Designing a nanobody against a DUF4440 protein

The target is a DUF4440 domain-containing protein from an unclassified Hyphomicrobiales bacterium. The site spans helices, strands and loops, mixing aromatic surface with charged side chains.

The target sequence is: MERSLLDCATAEIVERHEFFVRWYTDPSPDGAEFARSETAFDAEFVMVTPDGDAHGHAQVIEFLRGARGSADAGFRIAIEAVEPLWQGEDAILVGYVEAQQRDGLSTRRRSSALFVRSEAAPQGVAWRHLQETWLDMKT

Our starting nanobody is: DVQLQESGGGLVQAGGSLRLSCAASGSSLSFFSVGWWRQAPGKEREFVARIFYSGSIELADSVKGRFTISIDSAENTLALQMNRLKPEDTAVYYCFASFDYRYWGQGTQVTVSS

Co-folded model of the target and the binder:
């Protein structure tokens, strides 16, 4: 029984952010887990950060690789309000809110993510495009 | 994780110049967009200048033509050259770096006397 694109994307959003928390807070993480997470991102992936910078696949992967063990032990991510925004045959656009606690500060962002069907990806969909906007920020 | 330390603040006469520097450690500034914000007493922190990851530069209208922002990737430092300073430029100046999270320095005081 094939899972819906929404179920795949929702699971990918949650699992990937759980991985980010483990990766950022663990000084000796499982290298196989990082390699599996790399397959979650489409080769043409672009991330537009909350402050407006666009980064391609290679830059995002290189940043993540260097982020190992770099966050405080209190770093947490909660995913909220996952909703489908548009769905095609082999792609889905999903909106969600990401709440973080990091360095004793709380932040929130609204994210829009385009996923494409991918057999190689851990949840059957790959991140193709991510755009994020700060919530509760003046600029 | 990147740590930022500003330097070069001080007291300067109106019309004078000052160069701020921001030394980064823990990560290369090349991963980030980087810039400067400032906060005057009793006011909210306001944007001054930014170099986007793309290399594009944005300056606040109040400092265009007077301030120049630059990055030295080899030294992992960010600079703000401030010319024709005015008393209204008096503030604590904060270096920032941003990817999907904002990192701030502790600030350096700039005071412009008439």
């Amino acid at each position: 029984m094939e899972r819906s694109l929404l179920d795949c994307a929702t699971a990918e959003i949650v699992e990937r952010h759980e991985f980010f928390v483990r990766w950022y807070t663990d000084p000796s993480p499982d290298g196989a887990e990082f390699a599996r997470s790399e397959t979650a991102f489409d080769a043409e992936f672009v991330m537009v950060t909350p402050d407006g910078d666009a980064h391609g696949h290679a830059q995002v992967i290189e940043f993540l690789r260097g982020a190992r063990g770099s966050a405080d032990a209190g770093f947490r991510i909660a995913i909220e309000a996952v909703e489908p925004l548009w769905q095609g045959e082999d792609a889905i656009l999903v909106g969600y809110v990401e709440a973080q606690q990091r360095d004793g500060l709380s932040t929130r962002r609204r994210s829009s993510a385009l996923f494409v069907r991918s057999e190689a990806a851990p949840q059957g969909v790959a991140w193709r495009h991510l755009q994020e906007t700060w919530l509760d920020m003046k600029t | 994780d990147v740590q930022l330390q500003e330097s070069g603040g001080g007291l300067v006469q109106a019309g004078g110049s000052l160069r701020l520097s921001c030394a980064a450690s823990g990560s290369s500034l090349s991963f980030f967009s980087v810039g400067w914000w400032r906060q005057a007493p009793g006011k909210e922190r306001e944007f001054v200048a930014r170099i986007f990851y793309s290399g594009s530069i944005e300056l606040a209208d109040s400092v265009k033509g007077r301030f120049t922002i630059s990055i030295d990737s080899a030294e992992n430092t960010l600079a703000l050259q401030m010319n024709r300073l005015k008393p209204e430029d008096t503030a604590v100046y904060y270096c920032f770096a941003s990817f999907d999270y904002r990192y701030w320095g502790q600030g350096t005081q700039v005071t412009v006397s008439s």

Every complex here is a computed model, and every binding outcome is a prediction, not a measurement. Numbering runs sequentially along each chain, without an antibody scheme. Mutations are always in the binder, and each variant is compared with the best design so far, the reference.

We begin with R50N, F52K and F99V. Binder Arg50 forms a salt bridge with target Asp53, Phe52 grazes that region, and Phe99 rests on target His55, Val60 and Phe63. After these mutations, the binder shows a large predicted loss in affinity. No reliable pose emerges, so we cannot separate their effects.

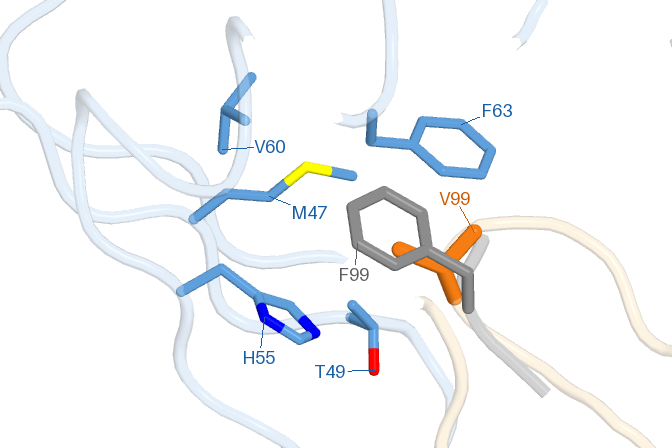
F99V near target His55, Val60 and Phe63, with the old side chain gray, the new one orange and target residues blue. Each close-up shows one of several predicted models, with close polar atoms joined by dashes; the text goes by what most predictions agree on, which may be fewer bonds.

Now take S27M and F31L in CDR1. Ser27 has no steady contact, while Phe31 lies against target Glu62 and Phe63. Swapping these in gives a stronger predicted binder, which becomes the reference. Leu31 keeps Glu62, and Met27 reaches target Phe63 and Gly66, plausibly adding nonpolar contact with the helix.

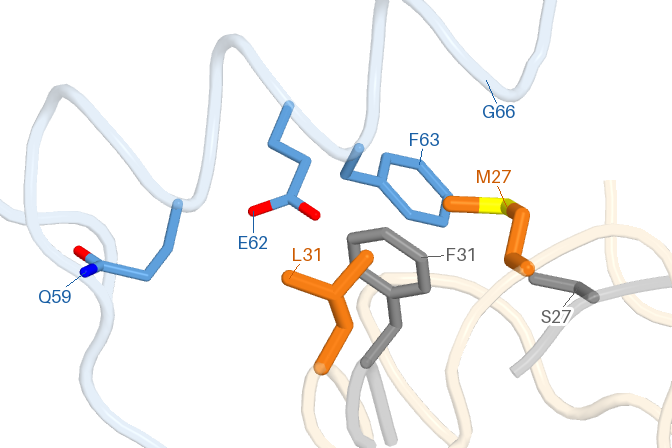
F31L and S27M near target Glu62, Phe63 and Gly66.

Next come F32D, R102K and Y103R. Binder Phe32 and Tyr103 both touch target Phe63, and binder Arg102 pairs with target Asp51. Per the model, the trio probably impairs recognition severely. There is no dependable pose, though charges seem poor replacements for rings beside Phe63.

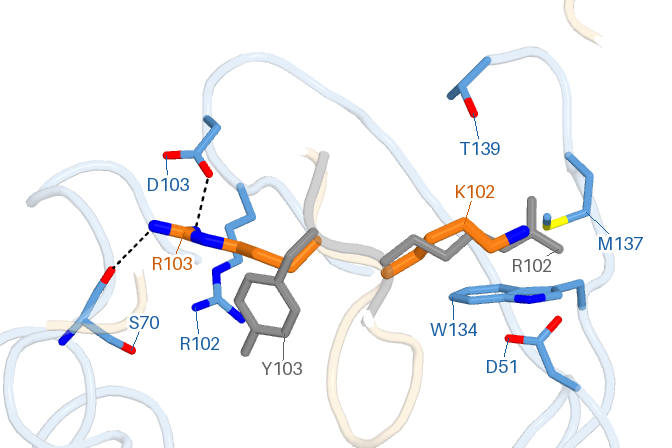
R102K and Y103R near target Asp51, Arg102 and Trp134.

Consider R50L with S98Y. Binder Arg50 and Ser98 both hydrogen-bond to target Asp51, and Arg50 also pairs with Asp53. Predicted affinity falls sharply. Tyr98 still bonds to Asp51, but Leu50 loses steady contact, suggesting that this acidic patch misses its positive partner.

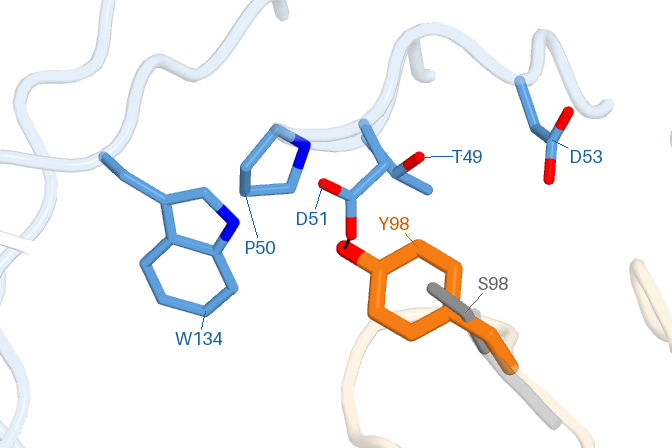
S98Y near target Asp51 and Asp53.

Another variant combines R50H, Y53Q and Y103L. Arg50 holds the acidic patch, Tyr53 lies on target Asp53 and His55, and Tyr103 meets Phe63. The swap leaves a much weaker predicted binder. Gln53 preserves its contacts, but His50 only brushes Asp51 and Leu103 disengages. Shorter and mostly neutral, histidine probably cannot stand in for arginine.

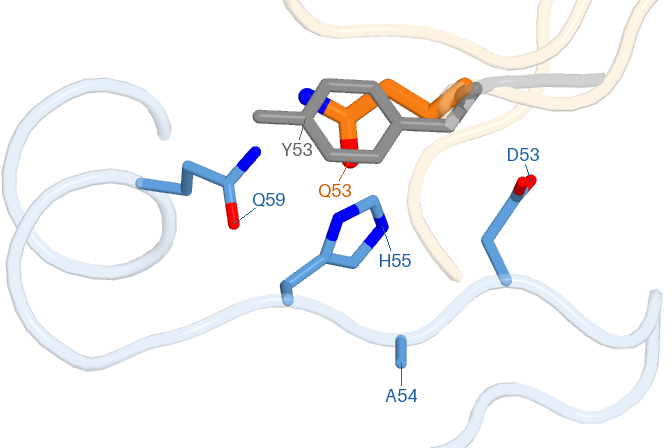
Y53Q near target Asp53 and His55.

Now we try F52W, D100E and Y101W. Binder Phe52 skims the acidic patch, Asp100 touches target Met47 and Arg109, and Tyr101 contacts target Arg102 and Asp103. Per the model, these probably enhance recognition, and all three are carried forward.

Trp52 settles on target Gly52 and Asp53. The longer Glu100 forms a salt bridge with target Arg109, although it approaches the target's like-charged Glu98 and Glu132. Trp101 packs against target Tyr24, Phe63, Phe75 and Arg102, and both it and Glu100 hydrogen-bond to target Gln100. Fuller aromatic packing and the new charge pair may share the credit.

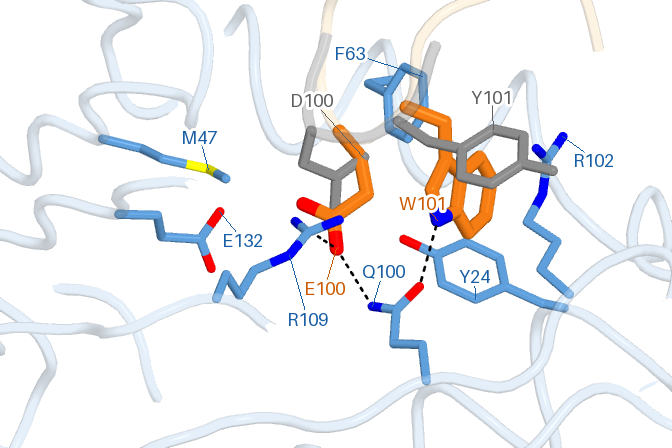
D100E and Y101W near target Tyr24, Phe63, Gln100 and Arg109.

Next are L29I and S98T. Leu29 makes no lasting target contact, while Ser98 hydrogen-bonds to target Asp51. After these mutations, the binder shows a predicted gain in affinity and becomes the reference. Both positions keep their roles, so their contacts do not explain the gain. Elsewhere, binder Asp1 pairs with target Arg102, and Arg50 recovers a bond to the Asp51 backbone that lapsed in the previous variant.

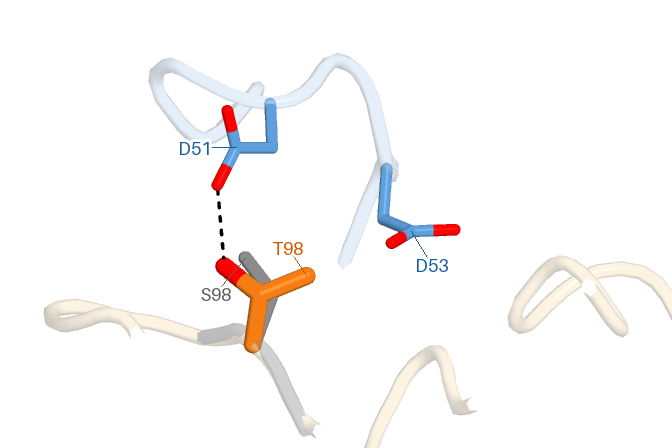
S98T near target Asp51 and Asp53.

What about R50L with E100L? Binder Arg50 and Glu100 form salt bridges with target Asp53 and Arg109, respectively. Swapping in the leucines leaves a far weaker predicted binder. Leu100 packs on target Met47 and Phe63, while Leu50 has no steady partner. Nonpolar contact apparently cannot repay the loss of both bridges.

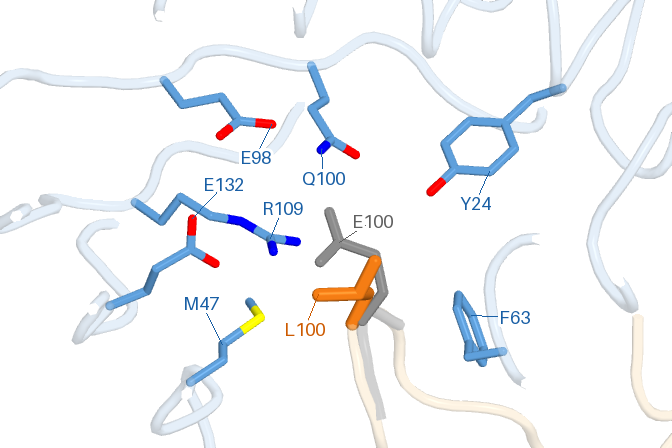
E100L near target Met47, Phe63 and Arg109.

We turn to L31E and Y53S. Leu31 now touches target Gln59, Glu62 and Phe63, and Tyr53 covers target Asp53, His55 and Gln59. Per the model, recognition probably suffers badly. Ser53 gains hydrogen bonds but gives up the ring's packing, and Glu31 scarcely makes contact, perhaps repelled by Glu62.

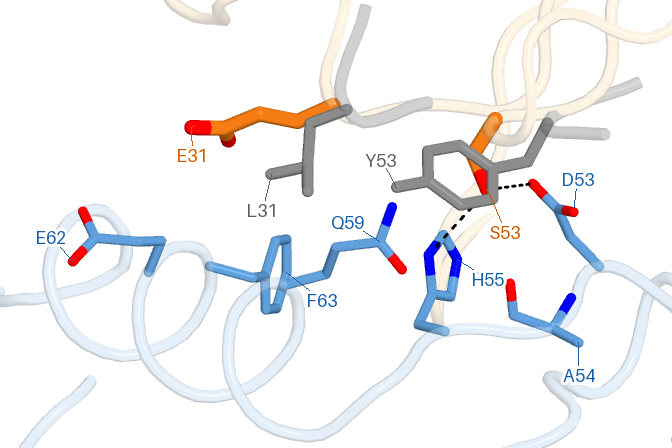
Y53S and L31E near target Asp53, His55, Glu62 and Phe63.

F32L, Y53F and F99S alter three binder rings. Phe32 and Phe99 share target Phe63, while Tyr53 lies along the target strand at Asp53. The binder shows a steep drop in predicted affinity. Phe53 keeps the tyrosine's contacts, but Leu32 disengages and Ser99 loses target His55 and Val60, so lost hydrophobic packing is the likelier cause.

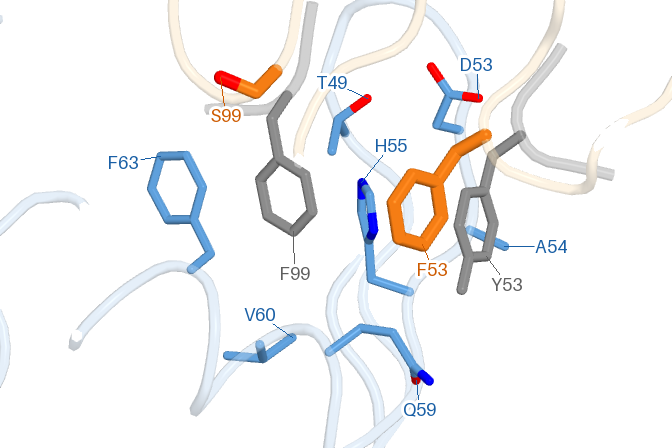
Y53F and F99S near target His55, Val60 and Phe63.

Then come F32H, S54F and Y103F. Phe32 and Tyr103 contact target Phe63, and Ser54 grazes target Asp53. The resulting binder is predicted to be much weaker. His32 keeps Phe63 and Phe54 finds target Ala54, but Phe103 leaves Phe63 and binder Asp1 loses its contacts. No single cause stands out.

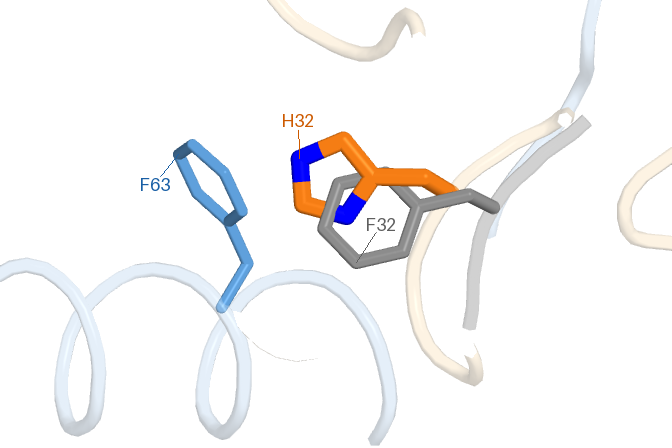
F32H beside target Phe63.

Take T98V with F99Y. Thr98 bonds to target Asp51, and Phe99 sits against His55, Val60 and Phe63. Per the model, the pair probably harms recognition greatly. Val98 cannot make the hydrogen bond, and Tyr99 trades target Val60 for Met47. One hydroxyl may be missed while the other is unwelcome.

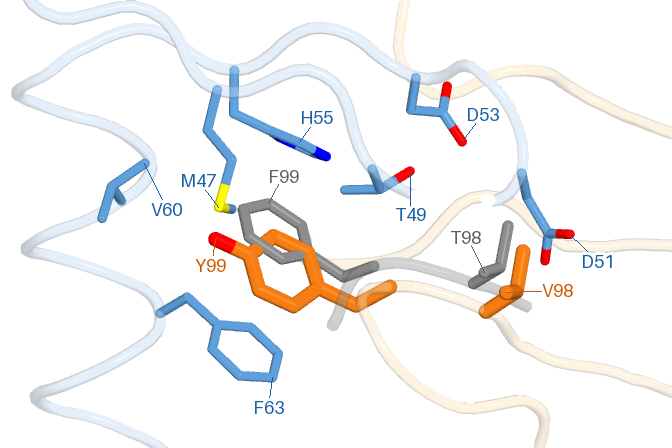
F99Y and T98V near target Met47, Asp51, Val60 and Phe63.

Next we pair F99Q with Y103F, replacing two residues that touch target Phe63. After this, the binder shows a large predicted loss in affinity. Without a credible pose, we can only suspect that polar glutamine fits poorly where Phe99 sat.

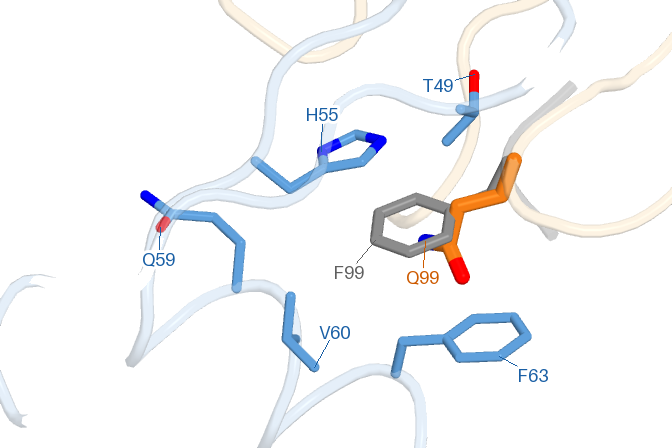
F99Q near target His55, Val60 and Phe63.

Now S33N accompanies F99Q. Ser33 hydrogen-bonds to target Asp53, while Phe99 has its usual packing partners. The swap leaves a far weaker predicted binder, again without a trustworthy pose. The shared F99Q draws suspicion, though it is never tested alone.

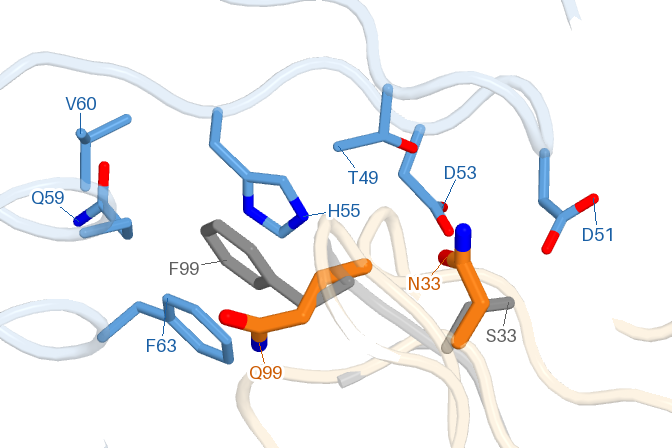
F99Q and S33N laid onto the reference pose, near target Asp53, His55 and Phe63.

Consider W101Y with R102K. Trp101 lies among the target's aromatics, and binder Arg102 pairs with target Asp51 and touches Trp134. Per the model, recognition is probably much poorer. Tyr101 loses those aromatic partners, and Lys102 hardly reaches Asp51. Positive charge alone seems insufficient, perhaps because lysine lacks arginine's broad, flat tip.

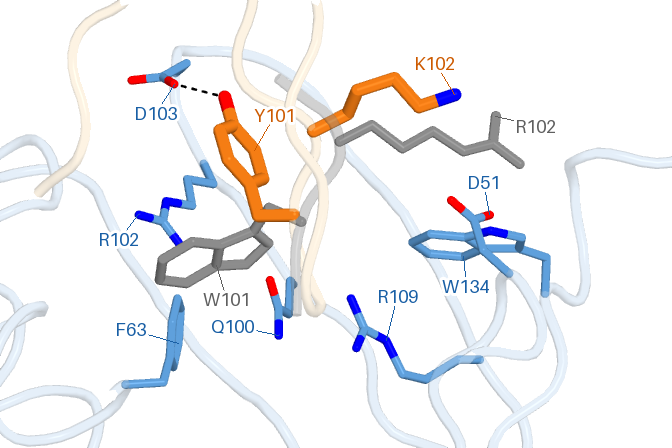
W101Y and R102K near target Asp51, Phe63 and Trp134.

We also try W52F with W101Y. Trp52 rests on target Gly52, and Trp101 contacts Tyr24, Phe63 and Phe75. Predicted affinity falls, though less steeply. Phe52 only skims Asp53, and Tyr101 returns to target Arg102 and Asp103. Since Glu100 remains, at least one tryptophan appears to contribute.

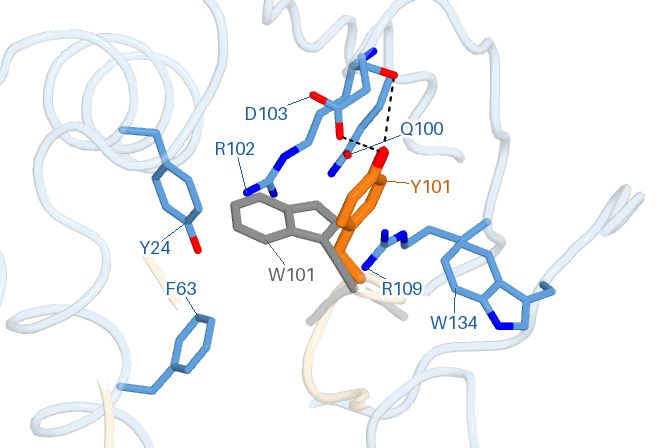
W101Y near target Tyr24, Phe63, Arg102 and Asp103.

The best design overall carries S27M, L29I, F31L, F52W, S98T, D100E and Y101W. It has a confidently modeled interface and is predicted to bind far better than the start.

Its sequence is: DVQLQESGGGLVQAGGSLRLSCAASGMSISLFSVGWWRQAPGKEREFVARIWYSGSIELADSVKGRFTISIDSAENTLALQMNRLKPEDTAVYYCFATFEWRYWGQGTQVTVSS

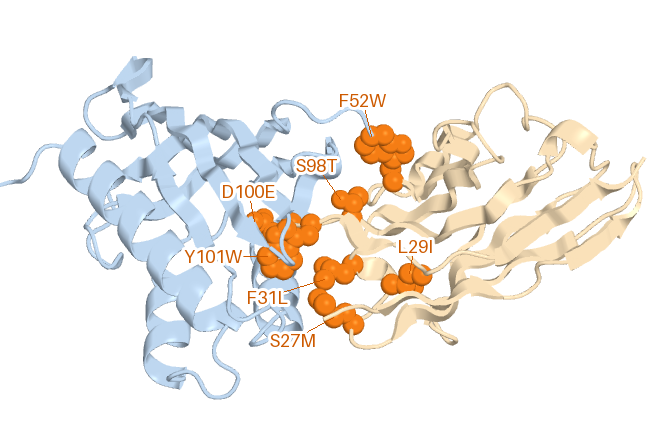
The final complex, with the target pale blue, the binder pale orange and mutated side chains as orange spheres.

So what does this target want? Mutations always came in groups, so individual preferences are inferences. The predictions favor hydrophobic cover around target Phe63, supplied by binder Met27, Leu31, Phe32, Phe99, Trp101 and Tyr103. At target Asp51 and Asp53, they favor arginines at binder positions 50 and 102 and small hydroxyl side chains at 33 and 98. They also favor rings at binder positions 52 and 53 along the neighboring strand, and glutamate at 100 facing target Arg109.

They disfavor replacing either arginine, placing acids at binder positions 31 or 32, and trading aromatic packing for small polar side chains. Every variant that changes binder Arg50 or Phe99 is predicted to bind far worse, so those are the first residues to preserve.